User: The target is small ribosomal subunit protein bS6 from Desulfovibrionales: MVNKYEALLLFHPEVGTDGRRETLDKFAGVINSQGGQIVEEDDWGKRTLAYPIQKVTRGHYVRLEFALEGTAVTELERRIRITDGIMKFLTVKLADNFEPQAEEAA

The starting nanobody, numbered sequentially, is: QVQLVESGGGLVQAGGSLRLSCAASGYTDSIFVMGWYRQAPGKERELVAGIYVPGGRPYYADSVKGRFTISRDNAKNTVYLQMNSLKPEDTAVYYCAANLEGENNGYYWGQGTQVTVSS

In silico complex, binder last:
């Protein structure tokens, strides 16, 4: 059963635009390989953190909204967890039984 | 040890409103997320709304978007959930939840507050 999720990713500020793009493309690949689909990518930009994380006081937030089988979310989270340059992430389920758009539309 | 104290639950007619509050105390790390989950009888606990503390950005389950609003009082580490246009399907125990920056897995949970929406 495909559900809709959101992942918030906090990138180390030194990763840079190309590094974030490469990383996000890899996560999209993992999602697609598991029969899922990116619904929305929302770049929240670099922000001053309310508290230091890994000794830095700024980070770059990117939000991914995606459709994925619930059983496949664990593999996505594993891939995120081992990715250098991501200081923190959180995945939440937004909806059950989501019907994503046709794959070519993504 | 983190302690979360909810308040504001109760009985309300469909179409009505309620406001939930959750105060966090006792934490030793910075809070990354605070928010609300709910659980109706026979169902799994599900997201209602959350707020990313460092950036102050809210997020919502699709079922409540447009009807519920989460906000945070930065000075008191307190979050509020304004629930408008309530429906019988919103009936559940509502749990405050917090995820700390130093913990990548799991949430701290409050004891829960009952919200009952009658038709």
């Amino acid at each position: 059963m495909v559900n809709k999720y959101e992942a918030l990713l906090l990138f180390h500020p030194e990763v840079g635009t190309d590094g974030r793009r490469e990383t996000l493309d890899k996560f999209a690949g993992v999602i697609n390989s598991q029969g899922g689909q990116i619904v929305e990518e929302d770049d929240w930009g670099k922000r001053t953190l309310a508290y230091p994380i890994q000794k830095v006081t700024r980070g770059h937030y990117v939000r991914l909204e995606f459709a994925l089988e619930g059983t496949a979310v664990t593999e996505l989270e594993r891939r995120i967890r081992i990715t250098d340059g991501i200081m923190k992430f959180l995945t939440v389920k937004l909806a059950d039984n989501f019907e994503p758009q046709a794959e070519e539309a993504a | 040890q983190v302690q979360l104290v909810e308040s504001g639950g109760g009985l309300v007619q469909a179409g009505g409103s309620l406001r939930l509050s959750c105060a966090a105390s006792g934490y030793t790390d910075s809070i990354f997320v605070m928010g609300w989950y709910r659980q109706a009888p026979g169902k799994e606990r599900e997201l209602v709304a959350g707020i990313y503390v460092p950036g102050g950005r809210p997020y919502y389950a699709d079922s409540v978007k447009g009807r519920f609003t989460i906000s945070r009082d930065n000075a008191k580490n307190t979050v509020y959930l304004q629930m408008n246009s309530l429906k019988p399907e919103d009936t559940a125990v509502y749990y405050c939840a917090a995820n700390l920056e130093g913990e990548n897995n799991g949430y701290y949970w409050g004891q829960g507050t009952q919200v009952t929406v009658s038709s």

Advisor: Every structure and outcome here comes from computer prediction, with nothing measured in an experiment.

User: What does p.Gly56Asp do in the binder's CDR2?

Advisor: Predicted affinity is much higher, and this mutant becomes the parent sequence. Neither residue makes a lasting target contact, so any effect is probably indirect, perhaps through loop shape. Elsewhere, binder Phe32 gains contact with target Leu8 and Tyr61, while binder Val33 leaves target Leu90.

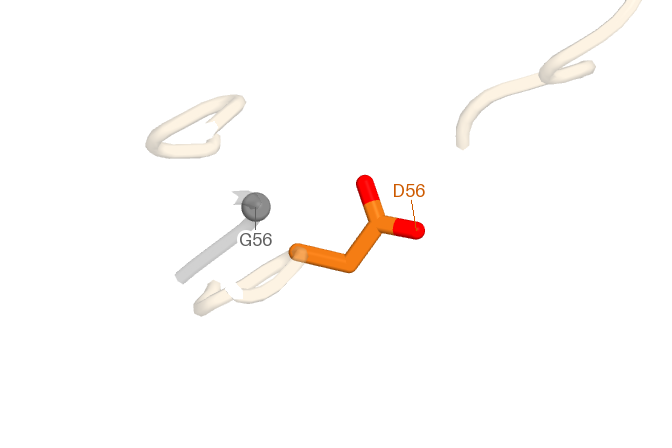
Close-up of p.Gly56Asp, with no target residue near enough to draw; close-ups show old side chains gray, new ones orange and target residues blue. These views use one predicted model apiece and draw its polar contacts as dashes; the text counts only contacts that most of the models share.

User: What about p.Ser30Gly in CDR1, p.Pro54Ala and p.Gly55Pro in CDR2, and p.Glu101Arg in CDR3?

Advisor: Together they raise predicted affinity, and all are carried forward. Pro55 rests against target Trp44 and Tyr61, where glycine only grazed target Arg47. Ala54 hydrogen-bonds through its backbone to target Tyr61, and Arg101 bonds to the backbone of target Pro52. Gly30 largely lets go of target Tyr51. No single substitution can be credited.

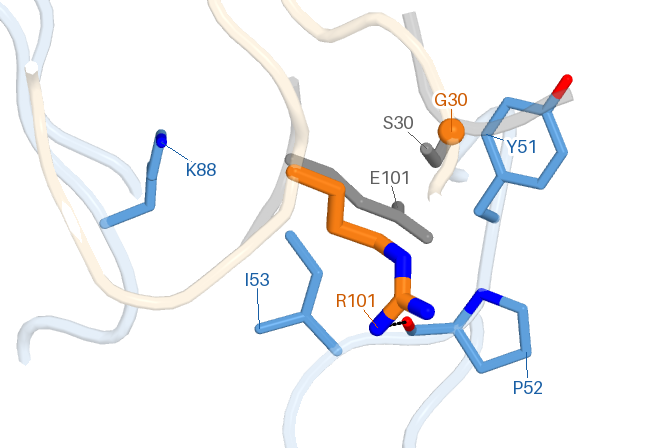
p.Glu101Arg and p.Ser30Gly, with target Tyr51, Pro52, Ile53 and Lys88.

User: How does p.Pro55Tyr fare?

Advisor: Predicted affinity is much lower. Tyrosine keeps proline's neighbours and adds hydrogen bonds to target Arg47 and the backbone of target Trp44 and Gly45, but binder Ala54 loses its hold on target Ala50 and Tyr61. Proline's compact, rigid ring may matter more than extra bonds.

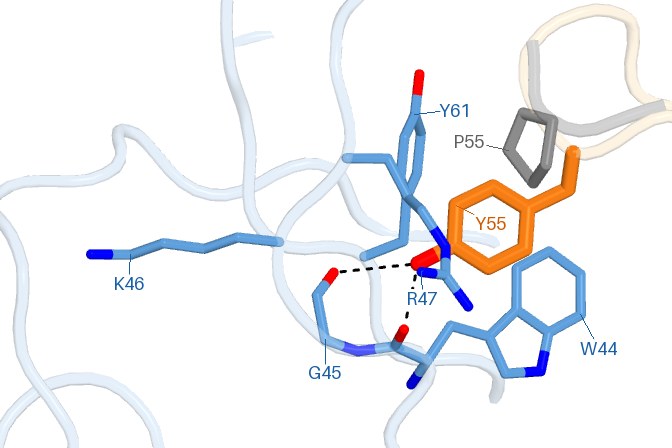
p.Pro55Tyr, with target Trp44, Gly45, Arg47 and Tyr61.

User: And p.Phe32Tyr in CDR1?

Advisor: It lowers predicted affinity sharply. The ring still meets target Lys88 but loses target Leu8. The added hydroxyl is probably unwelcome in this largely nonpolar patch.

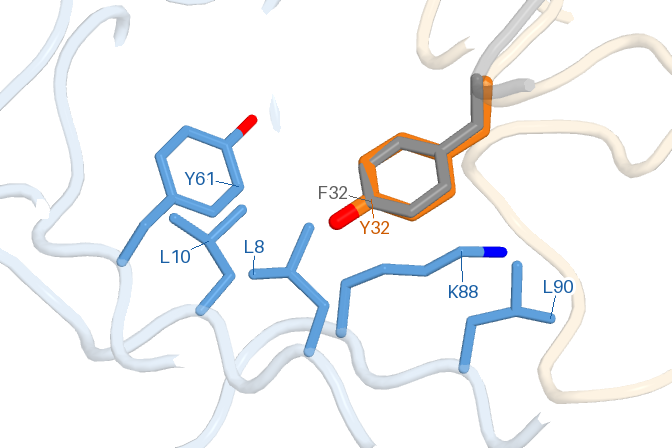
p.Phe32Tyr, with target Leu8, Leu10, Tyr61, Lys88 and Leu90.

User: What happens next door with p.Val33Ala?

Advisor: Predicted affinity is higher, making this the parent sequence. Valine sat against target Leu90, which alanine only brushes, and binder Asn99 now contacts that leucine. The smaller side chain may give CDR3 room to settle.

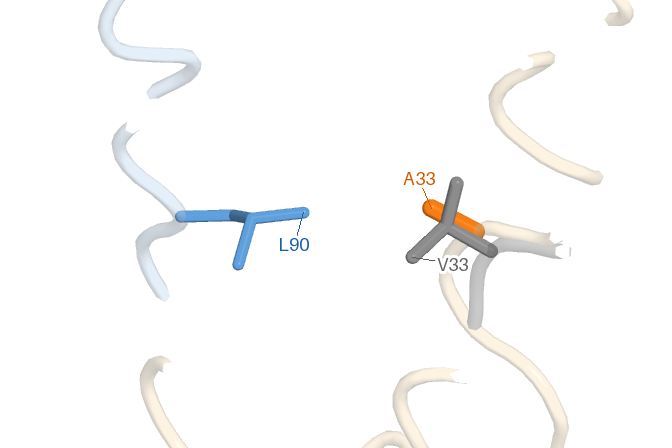
p.Val33Ala, with target Leu90.

User: What of p.Arg57Lys in CDR2 with p.Arg101Leu?

Advisor: The pair gives higher predicted affinity and joins the parent sequence. Lys57, like arginine, lies against target Trp44 and near the like charge of target Arg47. Leu101 gives up a hydrogen bond to the backbone of target Tyr51 but stays against that ring and target Ile53. Leucine plausibly suits these hydrophobic neighbours, though its share is not isolated.

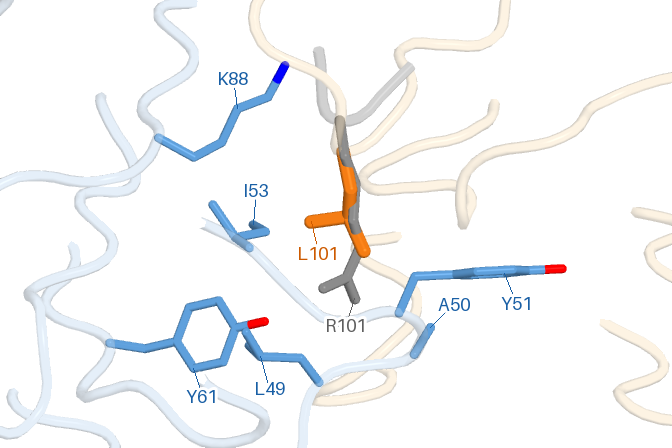
p.Arg101Leu, with target Tyr51, Ile53 and nearby residues.

User: How about p.Tyr52Asn in CDR2 with p.Leu101Met?

Advisor: Predicted affinity is far lower. Asn52 still touches target Leu8 and Trp44 but loses tyrosine's hydrogen bond to target Glu6, presumably being too short. Met101 keeps target Ile53 but loses target Tyr51. Either loss could be responsible.

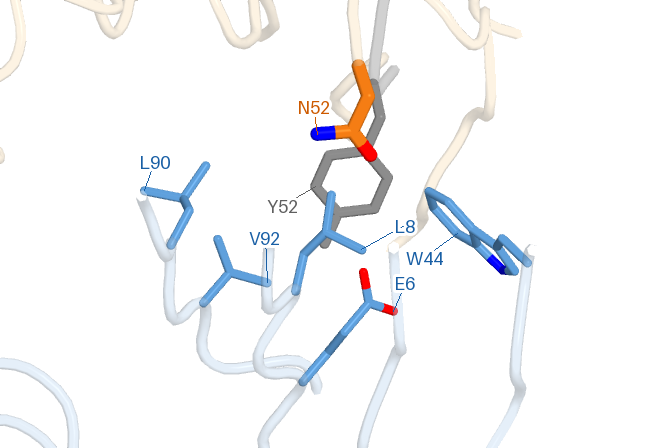
p.Tyr52Asn, with target Glu6, Leu8 and Trp44.

User: And p.Phe32Thr with p.Tyr107Arg in CDR3?

Advisor: This mutant has much lower predicted affinity. Phe32 was nestled among target Leu8, Tyr61, Lys88 and Leu90, whereas threonine reaches only Leu8. Arg107 meets target Val92, which tyrosine merely skimmed, and the binder shifts position. Losing the phenyl ring is a likely cause, though not a proven one.

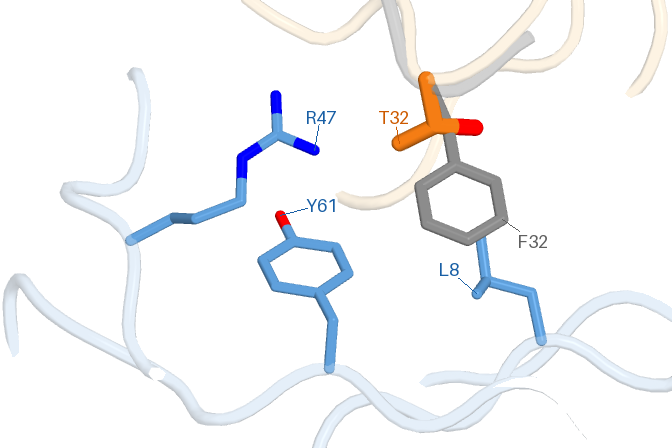
p.Phe32Thr, with target Leu8, Arg47 and Tyr61, the old binder overlaid on the new pose.

User: What do p.Phe32Met, p.Pro55Leu and, in CDR3, p.Asn99Arg and p.Asn105Phe do?

Advisor: Predicted affinity drops steeply, and the binder cannot be placed reliably, so new contacts are unknown. The mutant replaces the Phe32 and Pro55 rings, and puts a positive charge where Asn99 hydrogen-bonded to target Lys88, which could be repulsive. Asn105 had little contact to lose.

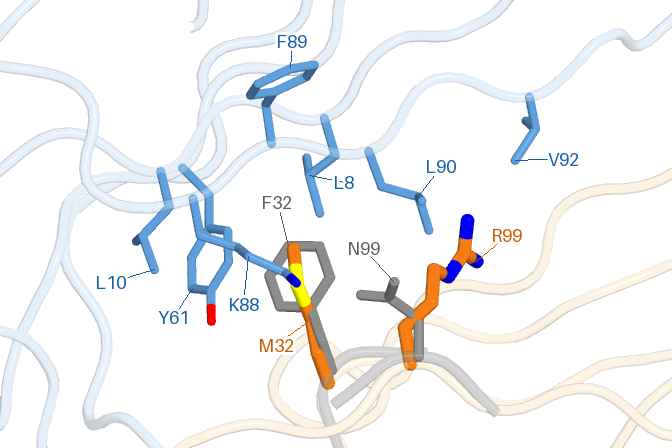
p.Phe32Met and p.Asn99Arg overlaid on the earlier pose, with target Leu8, Tyr61, Lys88 and Leu90.

User: What about p.Tyr52Trp, p.Lys57Glu and p.Tyr59Trp in CDR2, plus p.Leu101Glu?

Advisor: Predicted affinity is much lower, although the contacts look favorable. Trp52 keeps the bond to target Glu6 and adds target Leu90, Glu57 forms a salt bridge with target Arg47, and Trp59 extends from target Val92 to Leu94. Glu101 stays beside target Tyr51 and Ile53, where a charge may be costly, but the contacts do not explain the drop.

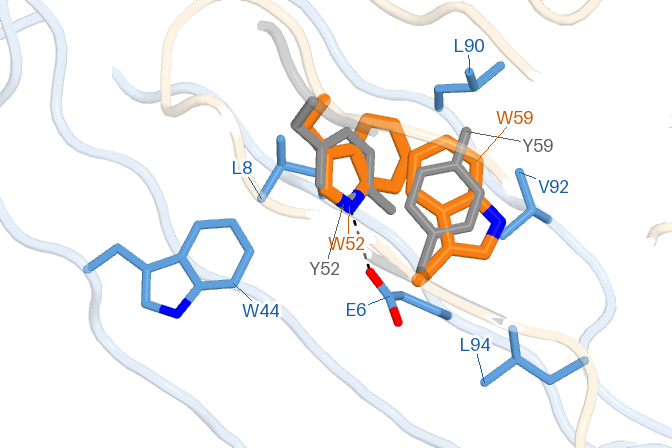
p.Tyr52Trp and p.Tyr59Trp, with target Glu6, Leu90, Val92 and Leu94.

User: And p.Thr28Met in CDR1?

Advisor: Predicted affinity is about unchanged, so the parent sequence stays. Threonine only grazed target Tyr51 and methionine finds no stable partner, suggesting a peripheral position.

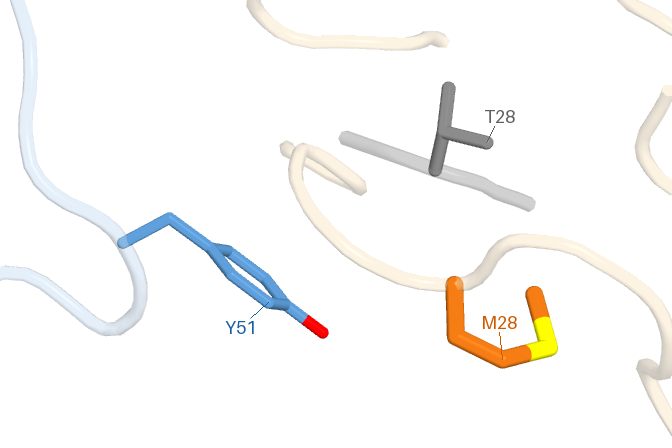
p.Thr28Met, with target Tyr51, the old binder overlaid on the new pose.

User: What does p.Tyr59Glu do?

Advisor: It makes predicted affinity far lower. Tyrosine lay against target Val92. Glutamate loses that contact and forms a salt bridge with target Arg63, but also sits close to the negative target Glu6. Repulsion and lost hydrophobic contact probably outweigh the bridge.

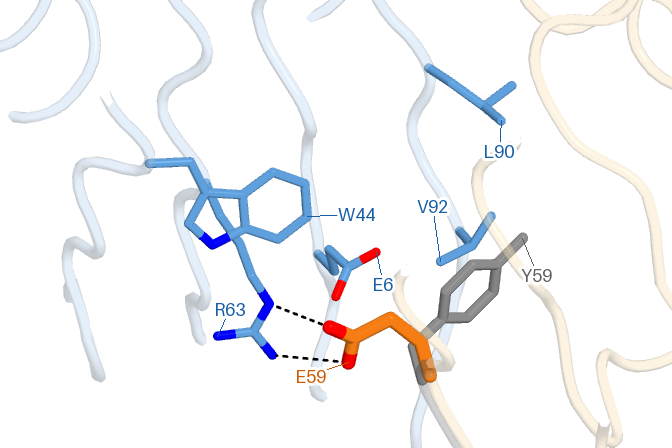
p.Tyr59Glu, with target Glu6, Arg63 and Val92.

User: How do p.Tyr27Phe in CDR1, p.Tyr52Asn, p.Leu101Pro and p.Tyr107Ala fare together?

Advisor: Much lower predicted affinity results, with no dependable binding arrangement. Binder Tyr27 and Tyr107 had only glancing contacts. Suspicion therefore falls on removing Tyr52, with its bond to target Glu6, and Leu101, which covered target Tyr51 and Ile53.

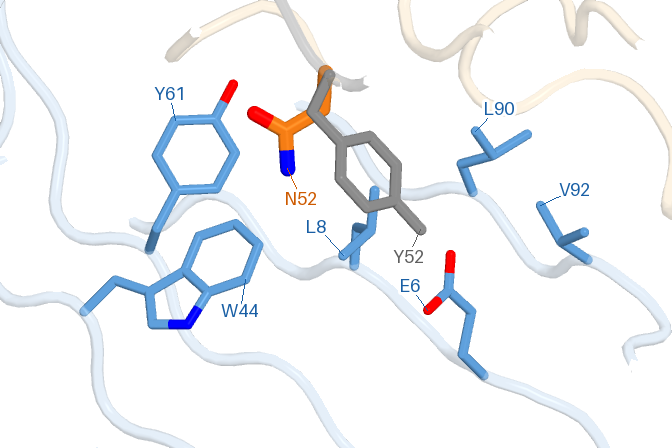
p.Tyr52Asn, with target Glu6, Leu8, Trp44 and nearby residues.

User: And p.Asp29Val in CDR1 with p.Pro55Gln?

Advisor: Predicted affinity is lower. Binder position 29 stays at the margin, moving from target Tyr51 to Ala50. Gln55 keeps target Trp44 and Tyr61 but loses proline's contact with target Arg47. This fits a preference for proline, though valine may contribute.

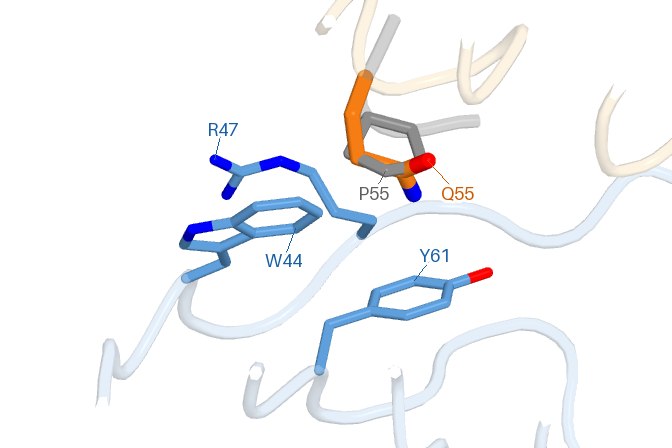
p.Pro55Gln, with target Trp44, Arg47 and Tyr61.

User: What happens with p.Leu100Arg in CDR3?

Advisor: Predicted affinity stays roughly level, and the substitution is not kept. Both residues hydrogen-bond to target Lys88 through their backbone, which probably explains why the side chain matters little.

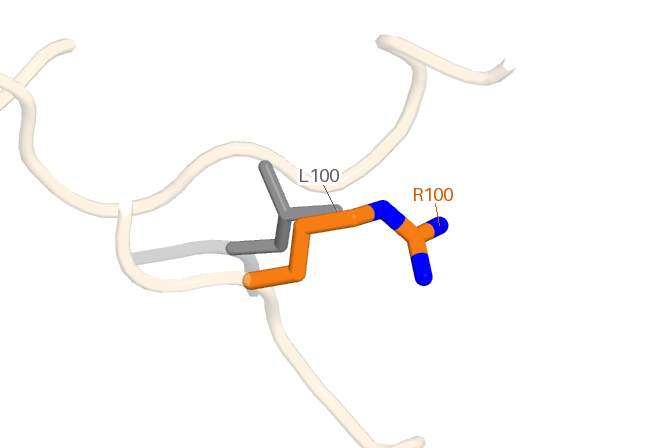
p.Leu100Arg, with no target residue near enough to draw.

User: What about p.Lys57Asp, p.Tyr59Pro, p.Asn99Tyr and p.Leu100Asn?

Advisor: Predicted affinity is far lower, and the binder's placement is too uncertain to read contacts. In the parent sequence, these positions meet target Trp44, Val92, Lys88 and Leu90. Proline could distort the strand at 59 and tyrosine could crowd position 99, but the effects cannot be separated.

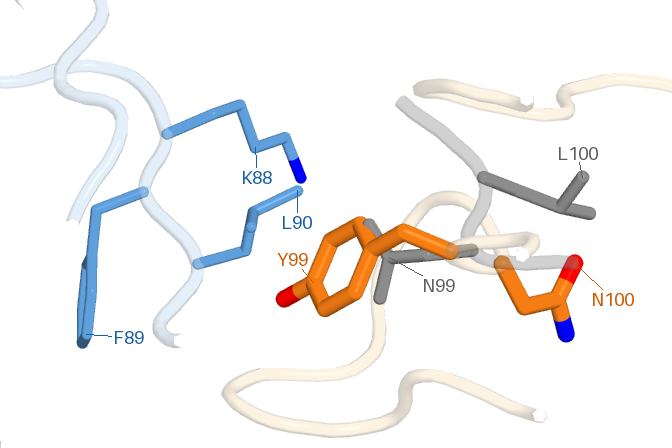
p.Asn99Tyr and p.Leu100Asn, with target Lys88, Phe89 and Leu90.

User: And p.Phe32Asn, p.Tyr52Phe, p.Tyr59Asp and p.Leu101Ile?

Advisor: The mutant's predicted affinity is much lower, and no trustworthy complex emerges. Asn32 removes the ring beside target Leu8, Phe52 lacks the hydroxyl for target Glu6, and Asp59 could repel that same glutamate. Ile101 is a milder change beside target Tyr51 and Ile53. Several losses may add up.

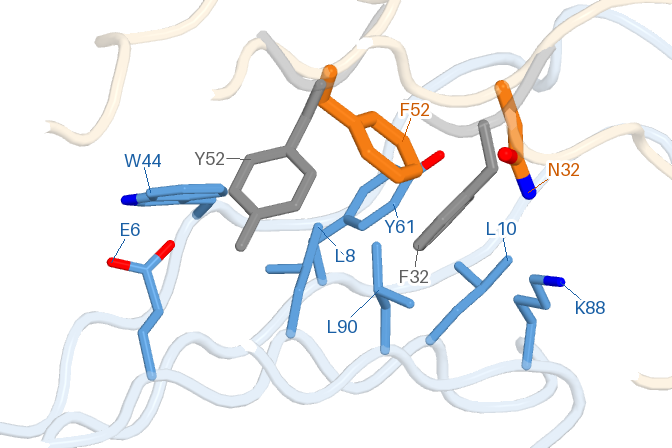
p.Tyr52Phe and p.Phe32Asn overlaid on the earlier pose, with target Glu6, Leu8, Tyr61 and Leu90.

User: Which design is best overall?

Advisor: The parent sequence carrying p.Ser30Gly, p.Val33Ala, p.Pro54Ala, p.Gly55Pro, p.Gly56Asp, p.Arg57Lys and p.Glu101Leu has far higher predicted affinity than the start, with a confidently modelled interface.

Its sequence is: QVQLVESGGGLVQAGGSLRLSCAASGYTDGIFAMGWYRQAPGKERELVAGIYVAPDKPYYADSVKGRFTISRDNAKNTVYLQMNSLKPEDTAVYYCAANLLGENNGYYWGQGTQVTVSS

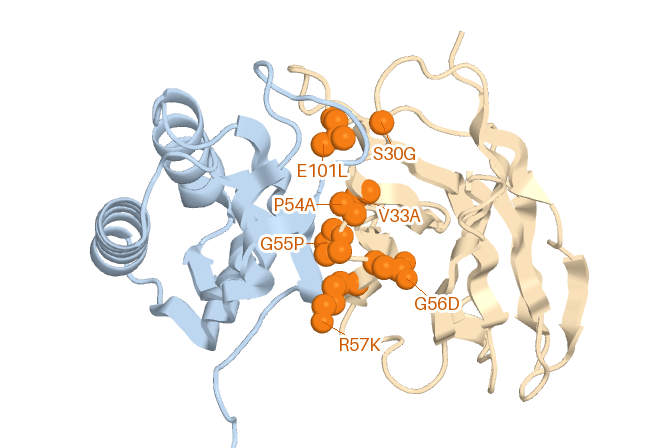
The final complex, with the target pale blue, the binder pale orange and side chains differing from the start as orange spheres.

User: What does this target want from a binder?

Advisor: The predictions favor hydrophobic cover of its exposed strands, supported by selected polar bonds. Binder position 32 does best with phenylalanine among target Leu8, Tyr61, Lys88 and Leu90, and position 55 with proline against target Trp44, Arg47 and Tyr61. Tyrosine suits position 59 over target Val92 and appears to suit position 52, bonding to target Glu6. Small Ala33 and Asp56 help, probably indirectly.

Leu101 against target Tyr51 and Ile53, and Asn99 bonding to target Lys88, also appear useful, although they, like Tyr52, change only in combinations. Binder framework residues Leu47 and Asp62 contact target Val92 and Lys4 respectively, but are untested. Binder positions 28 and 100 tolerate the substitutions tried.

The predictions argue against a hydroxyl on binder ring 32, a bulky residue at 55, a negative charge at 59, and replacing several central residues at once. An added hydrogen bond or salt bridge does not by itself mean higher predicted affinity.